The starting design is a small helical binder of 83 residues, set against a bacteriophage lysin domain-containing protein from Candidatus Kaiserbacteria.

Target sequence: MAKKPSLEILTSYLKTIENSVGSNLFRNLYFRIKGKTVDVLEDGDLSCANYVTAILHLFDLIKERHTTVVATIDDIVKSGWYEIKKPKRGALILWGFKKKDDGTQGRHRHVGFFIDSKNAISNDSAARSVARHHPTFGTFPNGEARRDILAYYWHDKLNQR

Starting binder sequence: MSLSEFLEEEPKLYRLVQMIKNGSSIEEIEKAFDEFSPEEIRETSPILEIAAEQIVDETGADPNKEEAQRFLLRVKRRIKNAQ

Folding the sequences together gives this model.
Amino acid sequence: MAKKPSLEILTSYLKTIENSVGSNLFRNLYFRIKGKTVDVLEDGDLSCANYVTAILHLFDLIKERHTTVVATIDDIVKSGWYEIKKPKRGALILWGFKKKDDGTQGRHRHVGFFIDSKNAISNDSAARSVARHHPTFGTFPNGEARRDILAYYWHDKLNQR
Amino acid sequence: MSLSEFLEEEPKLYRLVQMIKNGSSIEEIEKAFDEFSPEEIRETSPILEIAAEQIVDETGADPNKEEAQRFLLRVKRRIKNAQ
Repeated sequence: MAKKPSLEILTSYLKTIENSVGSNLFRNLYFRIKGKTVDVLEDGDLSCANYVTAILHLFDLIKERHTTVVATIDDIVKSGWYEIKKPKRGALILWGFKKKDDGTQGRHRHVGFFIDSKNAISNDSAARSVARHHPTFGTFPNGEARRDILAYYWHDKLNQR
Repeated sequence: MSLSEFLEEEPKLYRLVQMIKNGSSIEEIEKAFDEFSPEEIRETSPILEIAAEQIVDETGADPNKEEAQRFLLRVKRRIKNAQ
């Protein structure tokens, strides 16, 4: 019997993530609030979840789009994502707070995609766009990462062809 | 307009958002919510929901993570009930 064509979900998903680098598509989200048009993402300052959930939603890997990390994590767990110890290309990364030069921390966790040991892709608040960057966000002189990786997540639909 | 610009015109909402961002106690934040009518909650619900969800994220080292999650559910319930 001739095999029917099938969707290459992982390949398509990875290509979409790679092609999103440099995009401003996820920078803004406007609501009509008390008669005014308001950008609740502050021109990209709060956009990491908006980016990630847009990609996941496109492939039916999450239930809804979200603007916050906490809502994103709640939905991915309910949608069948699970923690893995060793990252794979295309895994989700949950990062902790950014460590600053003065010893304080930023106030936001971060979410994005793992590519390899030297590369992640996320909506970077400094660039206000989707960027490729090191999974550590850089290191201090003592070698410590500027953000700790708190978890990697995987979904079994990405194992299929 | 930016969210910052909008909040400058909304001092009561700005105060609540700042209480949330600055880590006021959940009890204090709930009392501030009680000063909002159902109509006020409905009108500003996207901002209120985002701010409440950010409490959970901003307190990633919060010893009361489950309390913050219960607070978030209460905020979402108030927003839903105001519809």

All structures here are models, and every effect on binding is a prediction from evaluating the modelled interface, not a measurement.

The binder makes most of its contacts through its N-terminal end and helix 4. Its M1 and L3 form backbone hydrogen bonds with a target strand at T37 and D39, while its F6 lies across target I33, K34, K36 and V38. Binder E9 and E10 form salt bridges with target K36 and K34, respectively. Along helix 4, binder P46, I47 and I50 cover a largely nonpolar patch made of target F31, I33, V40 and T68. Farther on, binder E53 hydrogen-bonds to target T68, and binder D57 and E58 pair with target R109 and R107.

The first design combines E9→D in helix 1 with P46→V in helix 4, and is predicted to boost binding. Binder D9 keeps the salt bridge to target K36 with a shorter side chain, and V46 rests on target F31 and I33 just as the proline did. Valine may fit that hydrophobic surface better, and it restores a backbone NH to the helix, but the partners are unchanged and neither mutation can be credited alone. Both are carried forward in what becomes the current lead.

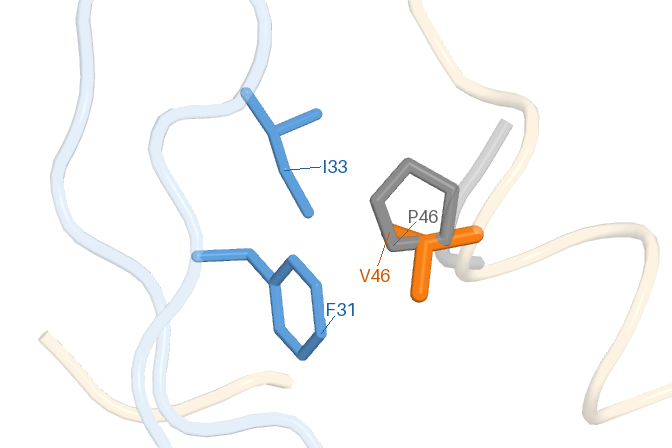
P46→V beside target F31 and I33, with the old side chain in gray, the new one in orange and target residues in blue. Here and below, any dashes link polar atoms that lie close in one sampled model; a bond that most other predictions lack is treated as absent in the text.

With S4→I in helix 1 and E53→R in helix 4, computed binding goes down. Binder S4 hydrogen-bonds to target E42, whereas isoleucine has no hydroxyl and makes no lasting contact. Binder R53 lies against target T68, V70 and A71 but gives up the hydrogen bond to T68. A new salt bridge from binder K21 to target E42 apparently does not compensate. Either mutation could be responsible, and neither is kept.

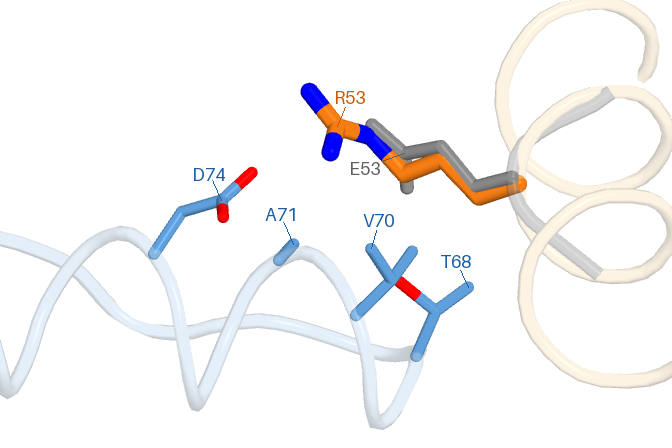
E53→R with target T68, V70, A71 and D74.

G60→I, in the loop after helix 4, is expected to enhance affinity. Glycine has no side chain to offer the target, but isoleucine reaches target R109. Arginine has a nonpolar stalk beneath its charged tip, so it can make a good partner for a hydrophobic residue, and this added packing is the likely source of the gain. Nearby, binder Q54 picks up target L46 and binder D57 settles against target V70, while binder E53 slips off V70. I60 joins the current lead.

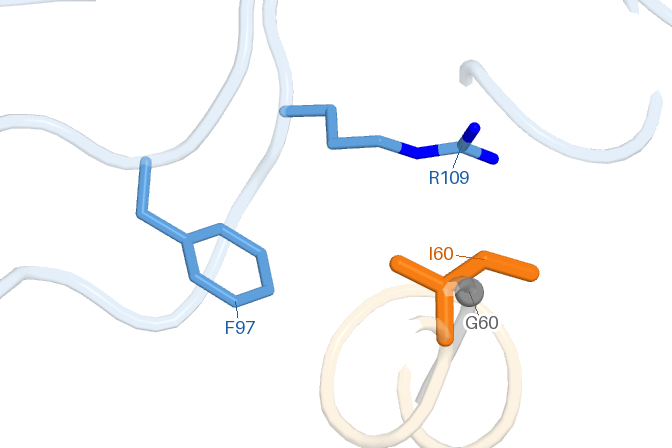
G60→I with target F97 and R109.

Next comes T44→Y in helix 4, which leaves predicted binding about where it was. In the current lead, binder T44 only grazes target I33 and K34, and the much larger tyrosine does no more. Binder V46 and I50 also lose touch with target I33 and T68, respectively. The ring seems to find no useful surface at this edge of the interface, and threonine stays.

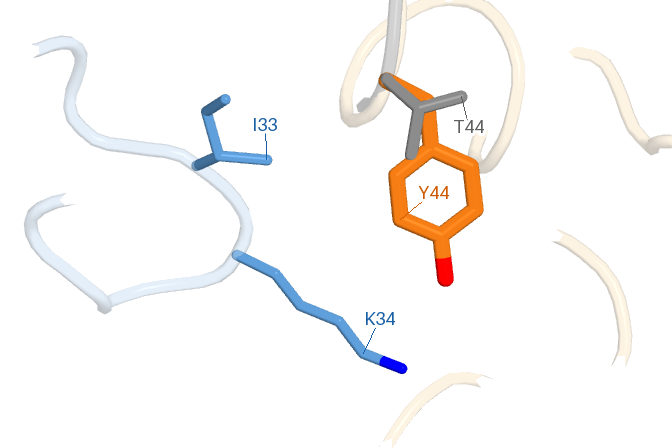
T44→Y with target I33 and K34.

A design carrying F6→N in helix 1 and E58→F in helix 4 is expected to be a much weaker binder than the current lead. Of the surface that the F6 ring covers, the small, polar asparagine retains only target V38, and binder M1 loses its packing on the strand and its backbone hydrogen bond to target T37. At position 58, phenylalanine still leans on target R107 but cannot form the salt bridge. With changes at both ends of the interface, the loss cannot be assigned to either, and both mutations are dropped.

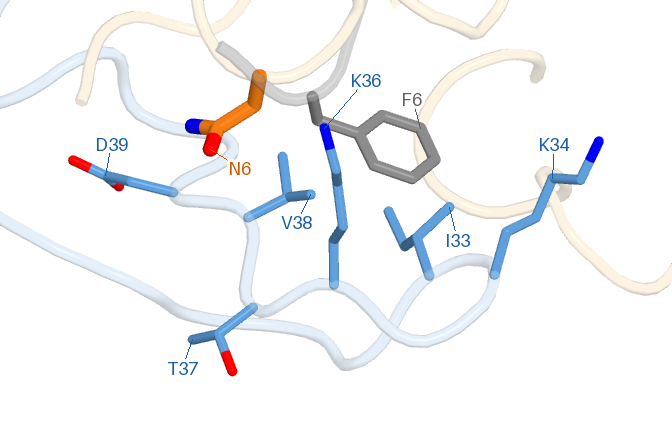
F6→N with target I33, K34, K36 and V38.

Pairing S2→G near the N-terminus with E43→I in helix 4 is predicted to diminish binding sharply. Binder residue 2 only brushes the target strand in either form, and residue 43 stays against target K34, so the contacts explain little. Glycine may loosen the segment that pairs with the strand, or the lysine may prefer an acidic neighbor. The current lead keeps S2 and E43.

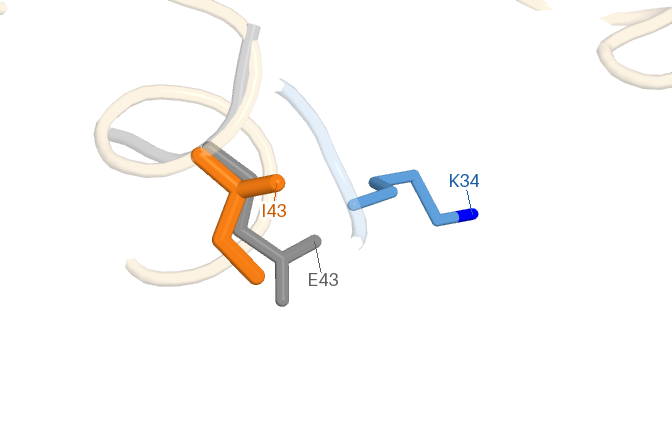
E43→I with target K34.

E53→D on its own is expected to reduce affinity. Binder D53 keeps the charge and the hydrogen bond to target T68, and even touches target V70, while binder Q54 loses target L46. Aspartate is one methylene shorter than glutamate and less at home in a helix, so it may make the same bond at the cost of some strain. E53 remains.

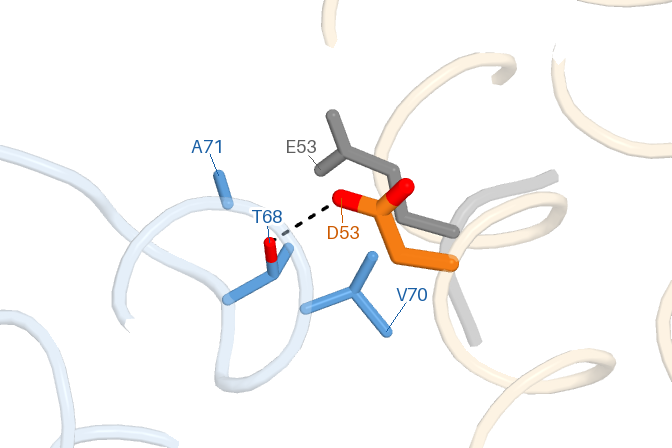
E53→D with target T68, V70 and A71.

When E53→R is made alone, computed binding goes down steeply. As before, the arginine spreads over target T68, V70 and A71 without hydrogen-bonding to T68, and here binder Q54 also lets go of target L46. Touching more surface evidently does not make up for the missing bond, the reversed charge or both. This suggests that R53 contributed to the earlier loss alongside S4→I, and it is again set aside.

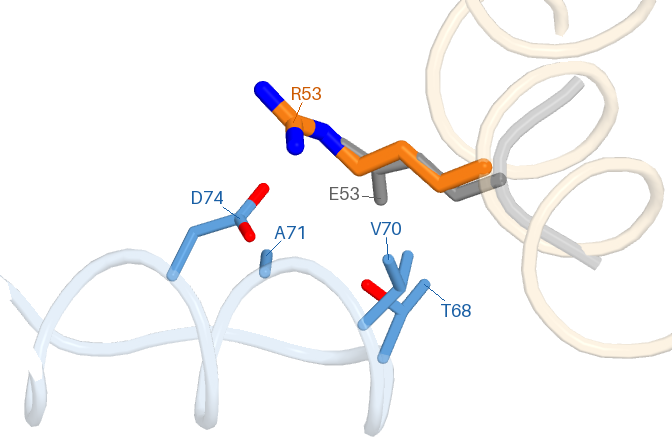
E53→R with target T68, V70, A71 and D74.

The combination of I47→Q and V56→L, both in helix 4, is expected to be a far weaker binder. Binder I47 sits firmly on target I33, but glutamine only skims I33 and V40. Its binder neighbors V46 and I50 also come away from target I33 and T68, while L56 keeps the contact that valine had with target V70. A polar amide disrupting the hydrophobic patch is a plausible cause, though the bulkier leucine may share the blame. Neither is adopted.

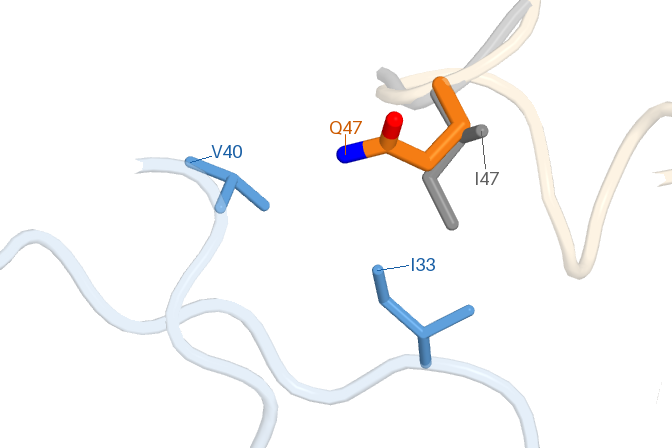
I47→Q with target I33 and V40.

F6→Q makes little difference to computed binding. Binder Q6 gives up the ring's packing on target I33 and K34, but lies against V38 and D39 and forms hydrogen bonds with target K36 and the backbone of D39. Binder M1 loses part of its hold on the strand, much as in the design with N6. The new polar bonds appear to offset the lost packing, so an aromatic ring is not the only workable choice here. With nothing gained, the current lead retains F6.

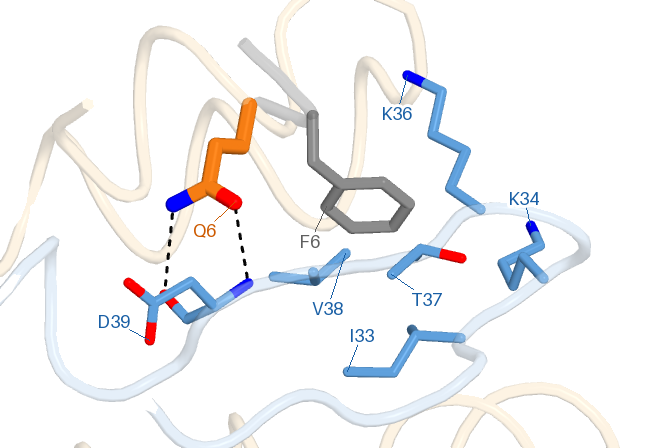
F6→Q with target I33, K34, K36, V38 and D39.

E53→N is predicted to diminish binding greatly. Binder N53 still hydrogen-bonds to target T68 and touches V70, although binder D57 loses its own contact with V70. The hydrogen bond alone is therefore not enough. Aspartate, which is shorter, costs less than asparagine, which is both shorter and neutral, so length and negative charge probably each matter. Glutamate stays.

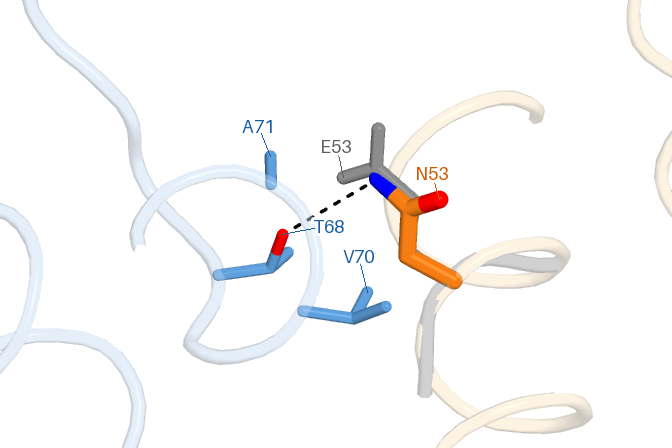
E53→N with target T68, V70 and A71.

With V46→M, computed binding goes down by a wide margin. Binder V46 touches both target F31 and I33, whereas methionine holds on to F31 only, and binder Q54 loses target L46. Both side chains are hydrophobic, which points to shape: the compact, branched valine seems to fit where a long, flexible chain does not. V46 is retained.

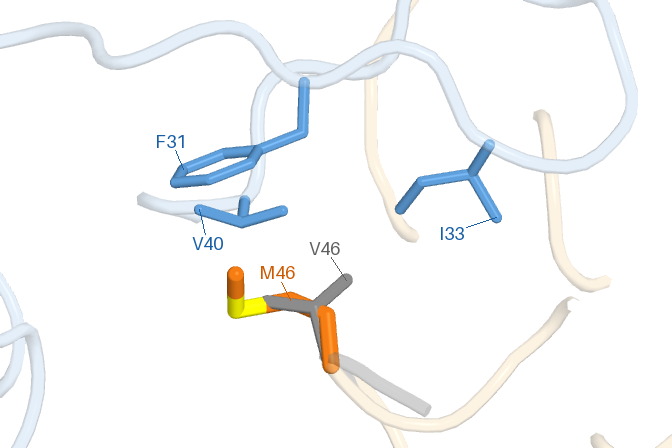
V46→M with target F31, I33 and V40.

Making L3→I and D9→Q together in helix 1 is expected to reduce affinity. Binder I3 reproduces the leucine's packing on target V38 and E42 and its backbone pairing with D39. Binder Q9 replaces the salt bridge to target K36 with a neutral hydrogen bond, and binder I50 loses target T68. The missing charge is the more visible explanation, but isoleucine's branching close to the backbone could also matter. Both are discarded.

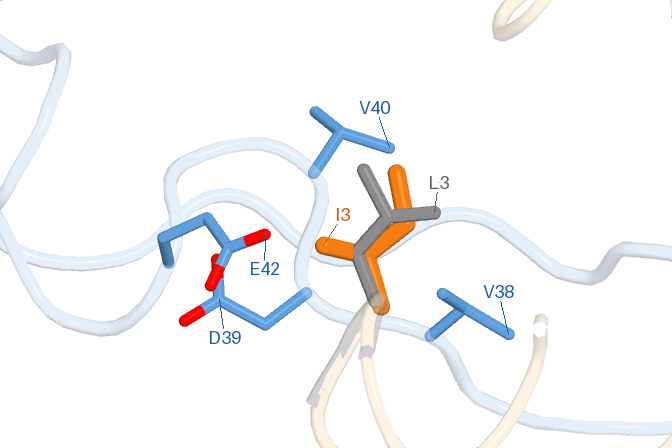
L3→I with target V38, D39, V40 and E42.

A design with E53→N and E58→W is expected to be a weaker binder than the current lead. Here binder N53 touches target T68 and V70 without the hydrogen bond, and W58 lies on target R107 without a salt bridge. Binder Q54 and D57 lose target L46 and V70, respectively. Yet the drop is smaller than with N53 alone, hinting that replacing E58 softens the damage. The pair is not carried forward.

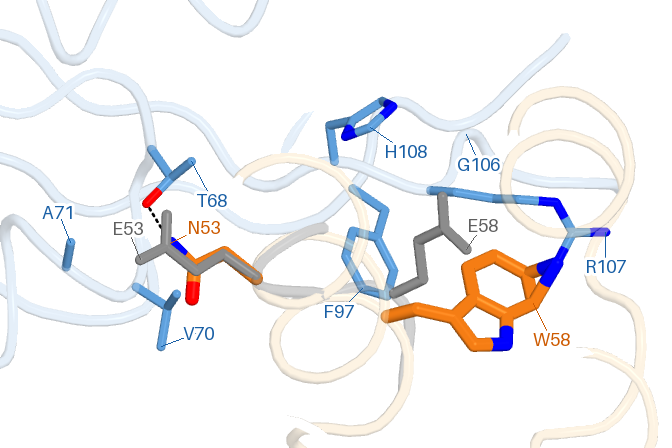
E53→N and E58→W with target T68, V70, F97, R107 and H108.

E58→A is predicted to boost binding. Binder A58 still touches target R107, while the salt bridge disappears, as does the contact between binder Q54 and target L46, so the contacts do not account for the gain. An exposed salt bridge often yields little once its partners have shed water and lost mobility, and alanine favors a helix. That would fit the hint from tryptophan, while the phenylalanine result is clouded by the accompanying F6→N. A58 enters the current lead.

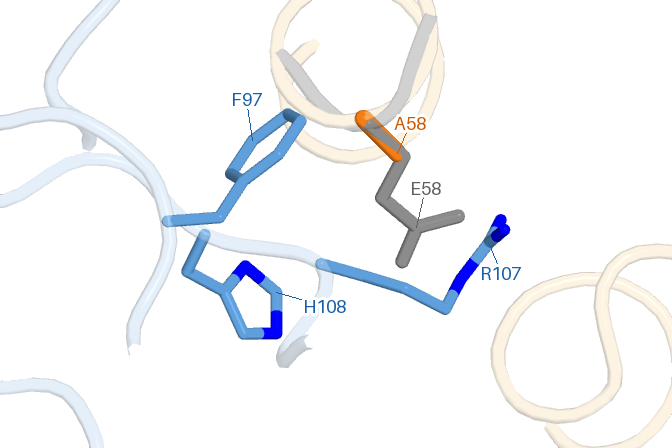
E58→A with target F97, R107 and H108.

F6→Q, now made alongside A58, again leaves computed binding essentially level. Binder Q6 trades packing on target I33 and K34 for hydrogen bonds with target K36 and D39, and binder M1 once more loosens from the strand. The exchange seems just as even in this background, and F6 stays.

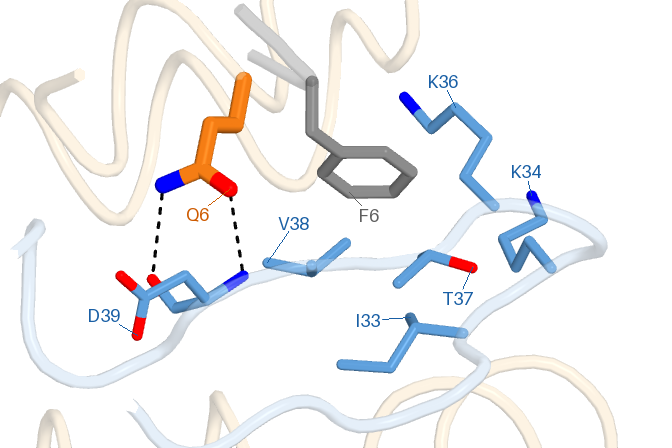
F6→Q with target I33, K34, K36, V38 and D39.

The best design overall carries E9→D, P46→V, E58→A and G60→I. It is expected to be a much stronger binder than the starting design, and its interface is modelled with confidence.

Final binder sequence: MSLSEFLEDEPKLYRLVQMIKNGSSIEEIEKAFDEFSPEEIRETSVILEIAAEQIVDATIADPNKEEAQRFLLRVKRRIKNAQ

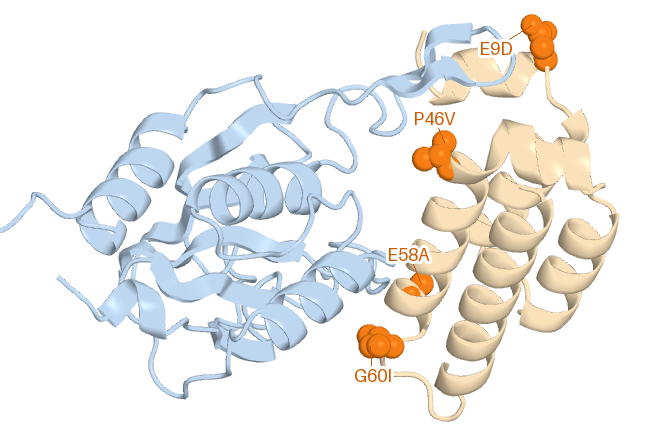
The whole final complex, with the target in pale blue, the binder in pale orange and the side chains that differ from the start as orange spheres.

For this target, the predictions favor a binder that pairs its N-terminal backbone with the strand at target T37 and D39 and lays a helix across the neighboring hydrophobic patch. The best design presents acidic side chains at binder positions 9 and 10 to target K36 and K34, and a serine at position 4 to target E42. Binder position 6 accepts phenylalanine for packing or glutamine for hydrogen bonding. Over target F31, I33, V40 and T68, the favored arrangement is branched hydrophobic residues at binder positions 46, 47 and 50. Methionine at 46 is to be avoided, and probably a polar residue at 47.

The clearest predicted preference is for glutamate at binder position 53, facing target T68, where shorter, neutral and positive replacements all fare worse. The target's arginines do not each need another acid: with binder D57 already paired to target R109, the predictions favor isoleucine at position 60 against that same arginine, and alanine over glutamate at position 58 beside target R107.